Side chains at the interface between a minibinder and a thioredoxin

The surface that the binder covered was a patch of loops and adjoining helices on a thiol-disulfide isomerase/thioredoxin from Acidobacteriaceae. It combined exposed nonpolar side chains, among them a tryptophan, a proline and an isoleucine, with acidic and basic residues. The binder, an 80-residue miniprotein, faced it mainly with two helices.

Target sequence: MLNLRSLCTTLVLCLLVASAQGKRAPNLELKDFSGNKQKLDSLHGSIAVVSFWATWCAPCRDELPRLSKLTQEYSPSGVRFVAISIDEPKDRAKVAPYVAEQKLAMDIWVGGDTDMMARVGLGDIVPGTIILDQQGEIIGRIMGEAREEDIRARIEWLRNGKQGDTPEPLTKRY

Starting binder sequence: DDYSFSGSDRDRDGRYRYYYFSYNGRNFRARVPAGLTRDERRLLEDYSLEELRADPGASERFVRRQLEYGGSYLYRKGRR

Computed backbone of the complex, before any changes:
């Protein structure tokens, strides 16, 4: 038989579970250049920066070297950087040469699309960037160009235990 | 001959132009900043052609939005 104390404990637990599930990024599934399956949930446990881009996107090509520099700076601290190409299958062959030519340091996943972008709360315009905390929750979305200061501010806020001024959860540059 | 790109007169507030283009019988209209240089407009056209050639099935809305964002990006970058 449920009593008042047991009922209250059950309600609190249910509310905590629902709240946690409502904030997590969906577990997108993609592939790397070797064809190995890659899942967004594999980033759990780490602060993660996930950027959607395409080889034909001029703003993307301008920002990726900056993201690569941040990757080199923060990866020793365990921060994960992933760039998800939304290039269509017939153009996927362009992705690897671009990555090699630019010497991009972050992980590259292929097979993204604008439906995946929408599922993480980024419109259908590249570039789009999400920042995940160590629990896989989206704490920041950048629609359009991501600047070094946007990324750095959020990484440092997370590394400091979310203390201080909370960064804007959404930045829209279009 | 399967692609043409052109500009039109500025919109009512004069800060934008409607750019019209067609590709294999599909018509697109993009609202971009009026102050793009010749080189910026050419670069924007090259991006639109690259996208359409890479994915002829891309939605007109997606292509329009990318052109509008690309135009705004090129305009702002040129004024920094």
């Amino acid at each position: 038989m449920l009593n008042l104390r047991s009922l209250c404990t059950t309600l609190v637990l249910c509310l905590l579970v629902a709240s946690a599930q409502g904030k997590r990024a969906p577990n997108l599934e993609l592939k790397d250049f070797s064809g190995n399956k890659q899942k967004l949930d594999s980033l759990h446990g780490s602060i993660a920066v996930v950027s959607f881009w395409a080889t034909w996107c001029a703003p993307c090509r301008d920002e990726l070297p900056r993201l690569s520099k941040l990757t080199q700076e923060y990866s020793p601290s365990g921060v994960r950087f992933v760039a998800i190409s939304i290039d269509e299958p017939k153009d996927r062959a362009k992705v690897a040469p671009y990555v090699a030519e630019q010497k991009l340091a972050m992980d590259i996943w292929v097979g993204g699309d604008t439906d995946m972008m929408a599922r993480v709360g980024l419109g259908d315009i590249v570039p789009g960037t999400i920042i995940l905390d160590q629990q896989g929750e989206i704490i920041g979305r950048i629609m359009g160009e991501a600047r070094e200061e946007d990324i750095r501010a959020r990484i440092e806020w997370l590394r400091n235990g979310k203390q201080g001024d909370t960064p804007e959860p959404l930045t829209k540059r279009y | 001959d399967d692609y043409s790109f052109s500009g039109s007169d500025r919109d009512r507030d004069g800060r934008y132009r409607y750019y019209y283009f067609s590709y294999n019988g599909r018509n697109f209209r993009a609202r971009v900043p009026a102050g793009l240089t010749r080189d910026e407009r050419r670069l924007l056209e090259d991006y639109s052609l690259e996208e359409l050639r890479a994915d002829p099935g891309a939605s007109e809305r997606f292509v329009r939005r990318q052109l509008e964002y690309g135009g705004s990006y090129l305009y702002r970058k040129g004024r920094r």

Every structure and outcome here was computed, and none was confirmed by experiment. Each design was made from the template, meaning the best design up to that point, and was compared with it.

The first design changed binder Phe28 to Tyr in the third strand, Glu50 to Gln in the first helix and Gly78 to Asp in the second helix. None of the original residues had a steady contact with the target. The predicted outcome for engagement of the target was a loss, and the starting design remained the template. The variant could not be placed on the target reliably, so there were no contacts to explain the result.

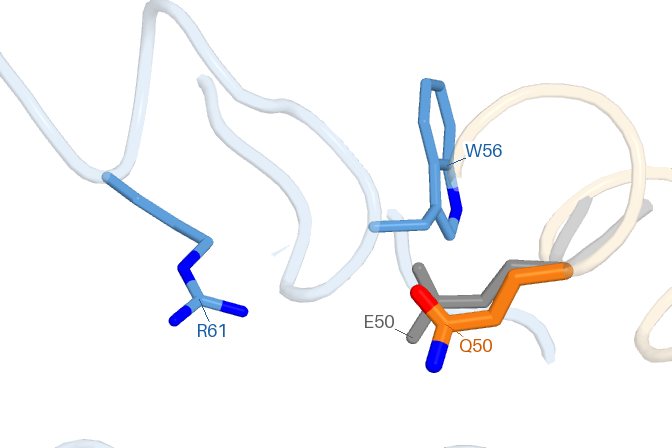
Binder Glu50 to Gln is shown with target Trp56 and Arg61, with the old side chain in gray, the new one in orange and the target's residues in blue. Throughout, dashed lines are the polar contacts of just the one model drawn; a bond that most other predictions lack is treated as absent in the text.

The second design changed Glu51 to Leu in the first helix and Arg65 to Met in the second. Glu51 had rested against target Trp56, while Arg65 had formed a salt bridge with target Asp124 and touched Ile125. When these mutations were introduced, predicted binding improved greatly, and this design became the template. Leu51 still lay against Trp56, and Met65 kept the Ile125 contact without the salt bridge. Binder Tyr47 also gained contacts with target Trp56, Cys57 and Pro59. A leucine probably suited the tryptophan ring better than a carboxylate, which is costly to shield from water, although the two mutations were not tested separately.

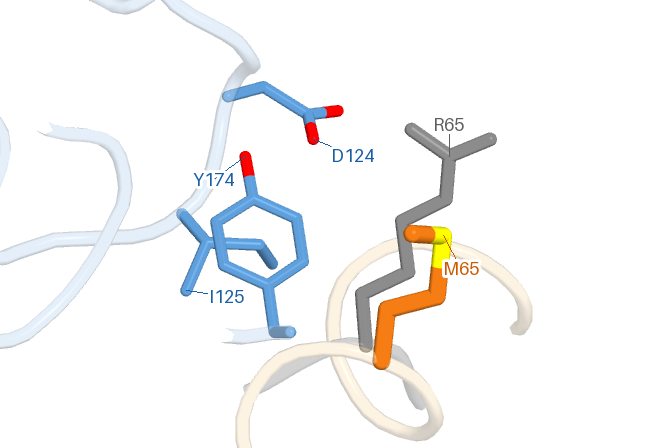
Binder Arg65 to Met is shown with target Asp124, Ile125 and Tyr174.

The third design changed Phe62 to Trp and Tyr73 to Leu, both in the second helix. Phe62 had touched target Trp56 and Asp124. Tyr73 had lain against target Pro59, Asp62 and Glu145, with a hydrogen bond to Asp62. Carrying this pair, the binder was predicted to bind far worse than the template, which was kept. Trp62 added contact with target Ile125 and a hydrogen bond to the Asp124 backbone, but Leu73 lost the hydrogen bond to Asp62 and the contact with Glu145. Binder Tyr69 also lost touch with Ile125. The missing hydroxyl or crowding by the larger ring could have been responsible.

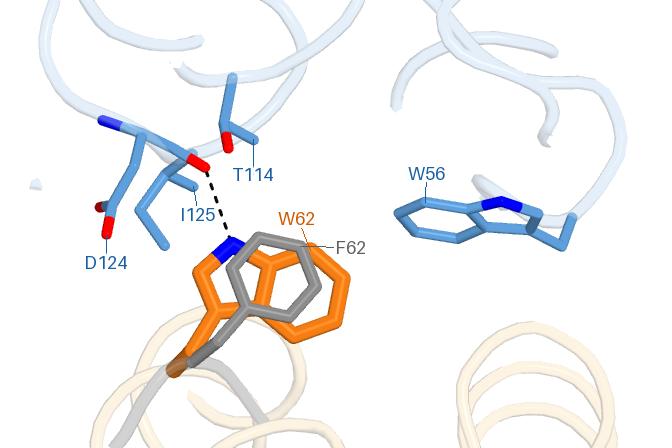
Binder Phe62 to Trp is shown with target Trp56, Thr114, Asp124 and Ile125.

The fourth design changed Gly70 to Tyr in the second helix, where the glycine had only grazed target Pro59. Put simply, the mutation was predicted to make the binder stick more tightly, and it was carried forward. Tyr70 settled against target Ala58 and Pro59. Binder Gln66 gained a hydrogen bond to the backbone of target Asp124, while binder Tyr69 lost contact with target Pro127. The new side chain likely filled a gap over a nonpolar patch, and replacing a flexible glycine may also have steadied the helix.

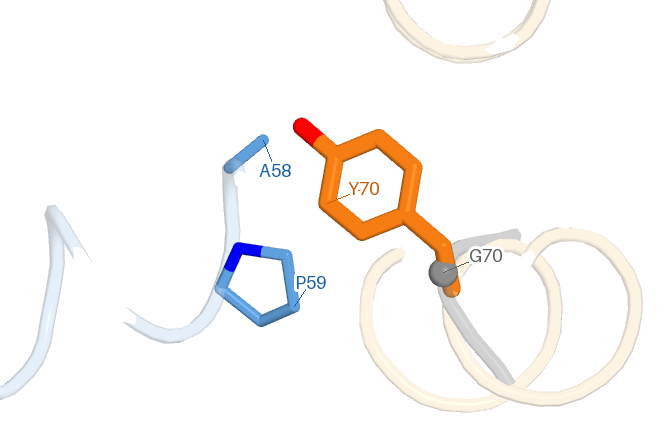
Binder Gly70 to Tyr is shown with target Ala58 and Pro59.

The fifth design changed Leu51 to Tyr, Arg53 to Glu and Ala54 to Tyr, all in the first helix. Leu51 and Ala54 had touched target Trp56, and the Ala54 backbone had hydrogen-bonded to target Lys90, which Arg53 only brushed. The computed verdict on binding was a large loss, so the template stood. Both tyrosines touched Trp56, and Tyr54 also reached target Glu88 and Asp91, while Glu53 made no lasting contact. Binder Tyr47 lost target Pro59, and binder Glu50 lost Trp56. The bulky rings may have disturbed the fit around the tryptophan, though the charge reversal could also have contributed.

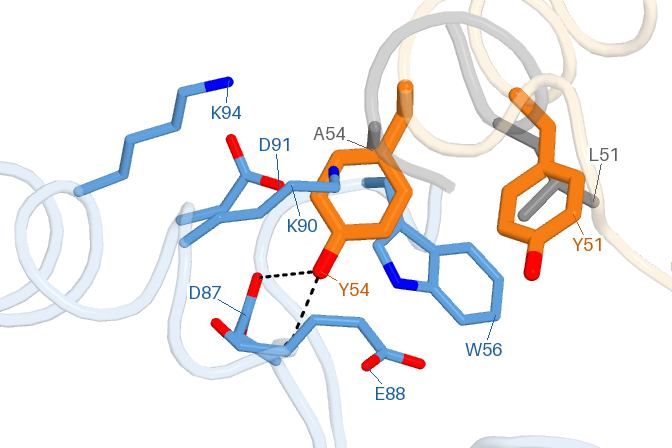
Binder Ala54 to Tyr and Leu51 to Tyr are shown with target residues including Trp56, Glu88, Lys90 and Asp91.

The sixth design changed Tyr47 to His in the first helix, and Gln66 to Met and Arg76 to Val in the second. Tyr47 had covered target Trp56 through Pro59. Gln66 had touched target Trp56 and Ile125 and hydrogen-bonded to the backbone of Asp124 and Val126, and Arg76 had sat near the like charge of target Arg147. For this variant, the modelled interface bound far worse, and the mutations were dropped. No dependable bound arrangement emerged. Plausibly, histidine offered too little nonpolar surface, or methionine's inability to replace the amide's hydrogen bonds was costly.

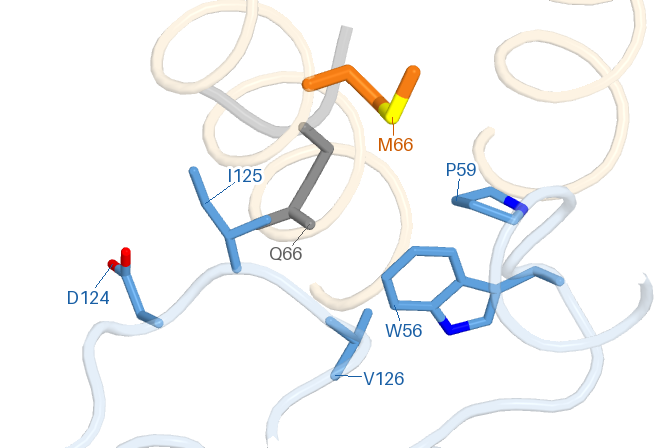
Binder Gln66 to Met, laid onto the earlier design's pose, is shown with target Trp56, Pro59, Asp124, Ile125 and Val126.

The seventh design changed Gly7 to Tyr, Asp55 to Asn and Met65 to Arg. Gly7, in the first strand, had made no steady contact. Asp55, in the loop after the first helix, had been close to the negative charge of target Glu88, and Met65 had touched target Ile125. The predicted outcome for target engagement was an improvement, making this the new template. Tyr7 stayed off the target, Asn55 touched target Trp56, and Arg65 restored the salt bridge with Asp124 while keeping Ile125. Binder Pro56 now met target Lys90, although binder Gln66 lost Trp56. Removing a repulsion and adding an attraction probably helped, but their shares could not be separated.

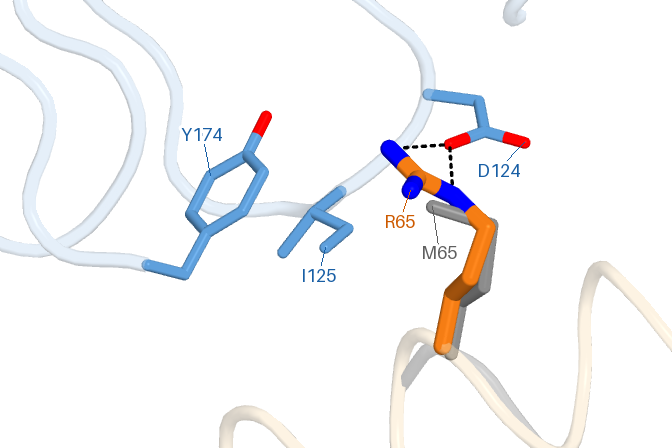
Binder Met65 to Arg is shown with target Asp124, Ile125 and Tyr174.

The eighth design changed Ala54 to Asp and Tyr69 to Leu. Ala54 had contacted target Trp56 and Lys90. Tyr69, in the second helix, had nestled among target Pro59, Ile125, Gly144 and Tyr174 and hydrogen-bonded to the Glu145 backbone. When the pair was introduced, predicted binding weakened greatly, and the template was kept. Leu69 retained only Ile125 and Tyr174. Asp54 formed a salt bridge with target Lys94 but approached the like charge of Asp91, and binder Arg53 lost a backbone hydrogen bond to Lys90. Leucine was probably too short to do the tyrosine's work, and the new charge may have added to the cost.

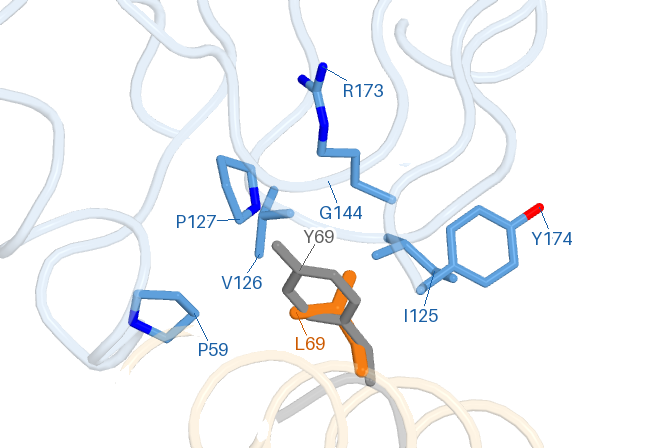
Binder Tyr69 to Leu is shown with target residues including Pro59, Ile125, Gly144 and Tyr174.

The ninth design changed Ala54 to Glu and Phe62 to Ile. Both old residues had touched target Trp56, with Ala54 also bonded to Lys90 and Phe62 resting on Asp124. Carrying these mutations, the binder was expected to bind far worse than the template, and neither was retained. Glu54 paired with target Lys94 but lay near Asp91 and lost the bond to Lys90. Ile62 left Trp56 and scarcely reached Asp124, and binder Gln66 lost its hydrogen bonds to the target backbone. The phenyl ring may have helped to seat the second helix, though its role was not isolated.

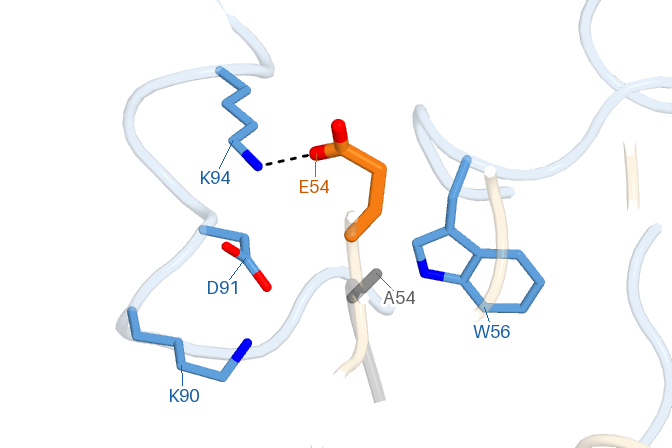
Binder Ala54 to Glu is shown with target Trp56, Lys90, Asp91 and Lys94.

The tenth design changed Arg65 to Lys. The arginine had paired with target Asp124 and leaned on Ile125. In plain terms, the binder was predicted to stick about as before, and the template stayed. Lys65 made the same contacts, suggesting that either long, positive side chain could serve.

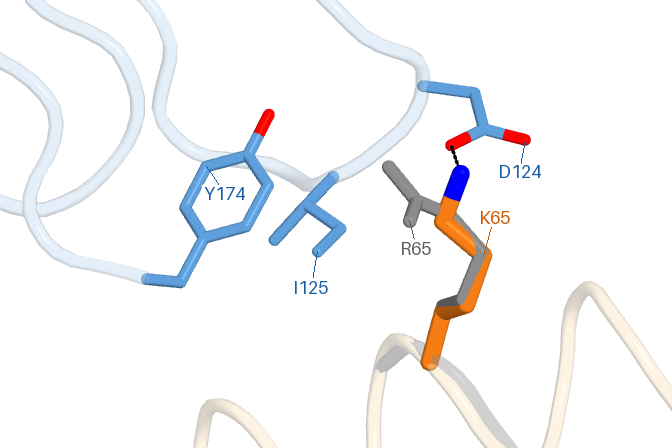
Binder Arg65 to Lys is shown with target Asp124, Ile125 and Tyr174.

The eleventh design changed Leu51 to Phe, Ala54 to Gln and Arg76 to Ile. Leu51 and Ala54 had lain against target Trp56, Ala54 had bonded to Lys90, and Arg76 had been near target Arg147. The computed call on binding was a loss, leaving the template in place. Phe51 and Gln54 kept their predecessors' contacts, and Ile76 just skimmed Arg147. However, binder Tyr47 lost target Pro59, and binder Arg53 and Pro56 lost Lys90. The larger side chains may have nudged the first helix out of position.

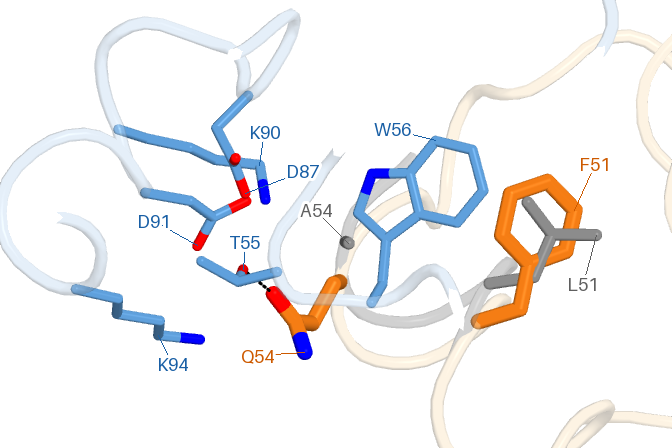
Binder Ala54 to Gln and Leu51 to Phe are shown with target residues including Trp56, Lys90, Asp91 and Lys94.

The twelfth design changed Ala54 to Trp and Tyr69 to Ile. Ala54 had met target Trp56 and Lys90, while Tyr69 had contacted target Pro59, Ile125, Gly144, Tyr174 and the Glu145 backbone. For this variant, the interface was predicted to bind far worse, and the template was unchanged. Trp54 added contacts with target Thr55, Asp91 and Lys94, but Ile69 held only Ile125 and Tyr174, and binder Arg53 and Pro56 again lost Lys90. Extra contacts at position 54 apparently could not make up for a shifted fit and the missing tyrosine.

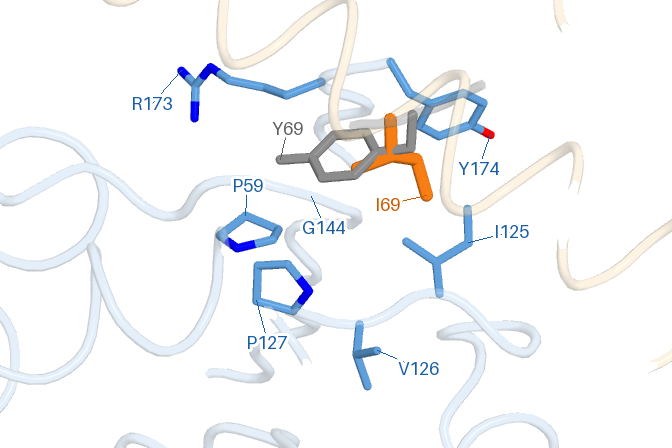
Binder Tyr69 to Ile is shown with target residues including Pro59, Ile125, Gly144 and Tyr174.

The thirteenth design changed Asp9 to Pro, at a loop position with no steady target contact. The predicted outcome for engagement was essentially no change, and the template kept its aspartate. Pro9 also stayed clear of the target, which probably explained the lack of effect.

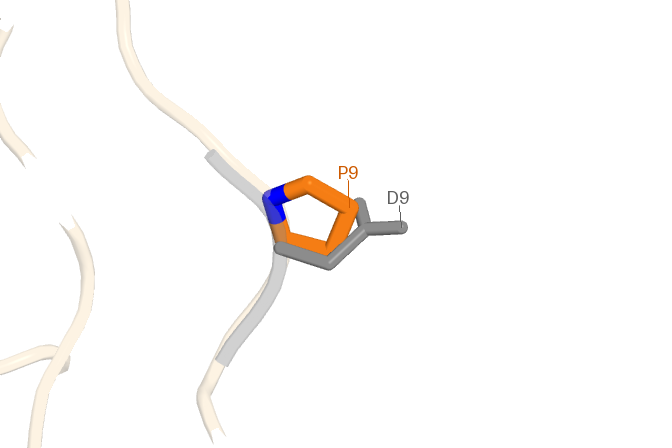
Binder Asp9 to Pro is shown, with no target residue near enough to be drawn.

The fourteenth design changed Arg76 to Met, where the arginine had been close to target Arg147. When this mutation was introduced, modelled binding was left much the same, and it was not carried forward. Met76 made no lasting contact, while binder Tyr69 picked up target Arg173. The repulsion between the arginines had probably been weak, perhaps because water screened it.

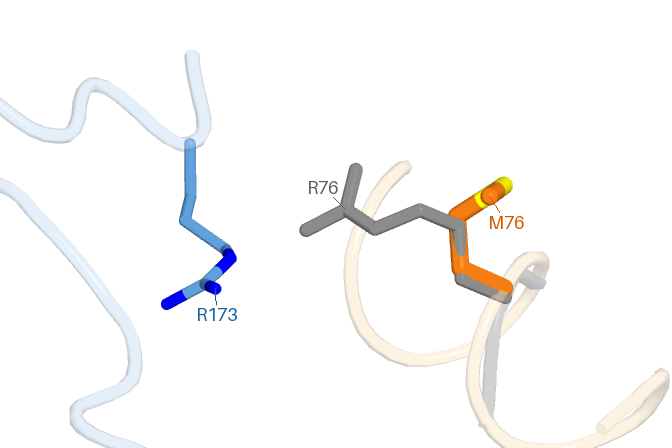
Binder Arg76 to Met is shown with target Arg173.

The fifteenth design changed Tyr70 to Met. The tyrosine had covered target Ala58 and Pro59. Carrying methionine, the binder was predicted to bind like the template, which was retained. Met70 touched only Pro59, binder Tyr47 lost that proline, and binder Gln66 lost its bond to target Val126. Position 70 thus seemed to need a side chain that reached Pro59, but not necessarily a ring.

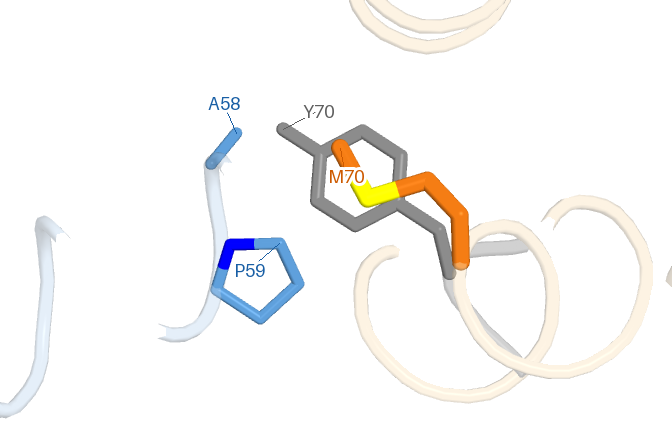
Binder Tyr70 to Met is shown with target Ala58 and Pro59.

The sixteenth design changed Arg80 to Tyr at the binder's C terminus. The arginine had formed a salt bridge with target Glu145 while lying near Arg147. Put simply, the binder was expected to stick about as tightly as before, so the template stood. Tyr80 had no steady contact, but Glu145 gained a salt bridge with binder Arg76 and a hydrogen bond with binder Tyr69, which may have compensated.

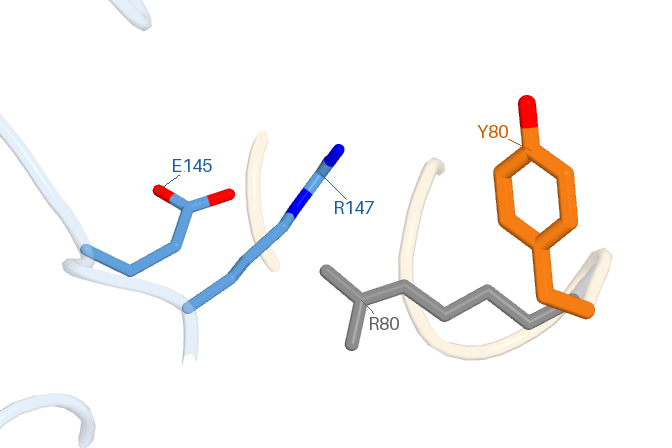
Binder Arg80 to Tyr is shown with target Glu145 and Arg147.

The best design overall was the seventh, which had a confidently modelled interface and was predicted to bind far better than the start. It carried Gly7 to Tyr, Glu51 to Leu, Asp55 to Asn and Gly70 to Tyr, with position 65 back at its original arginine.

Final binder sequence: DDYSFSYSDRDRDGRYRYYYFSYNGRNFRARVPAGLTRDERRLLEDYSLELLRANPGASERFVRRQLEYYGSYLYRKGRR

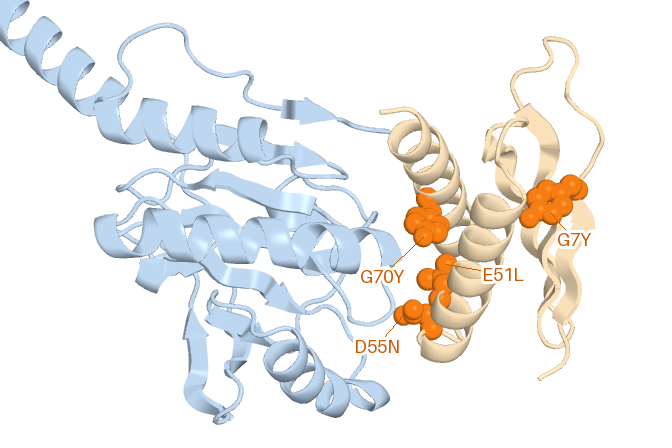
The whole final complex is shown with the target in pale blue, the binder in pale orange and the side chains that differ from the start as orange spheres.

Taken together, the predictions favored a binder that covered target Trp56 through Pro59 with well-fitted, largely nonpolar side chains: Tyr47, Leu51, a small Ala54, Phe62, and tyrosine or methionine at position 70. Around these, they favored binder Gln66 and Tyr69 for hydrogen bonds to the target backbone, Tyr73 for target Asp62, arginine or lysine at position 65 for target Asp124, and a neutral residue at position 55. Binder positions 9, 76 and 80 tolerated the single changes tried. The predictions argued against glycine at 70, acidic residues at 51, 54 or 55, extra bulk at 51 or 54, replacing Phe62, and aliphatic substitutes for Tyr69 or Tyr73. Of those cautions, only the one at position 70 rested on an isolated mutation, and the others were inferred from mutations made together.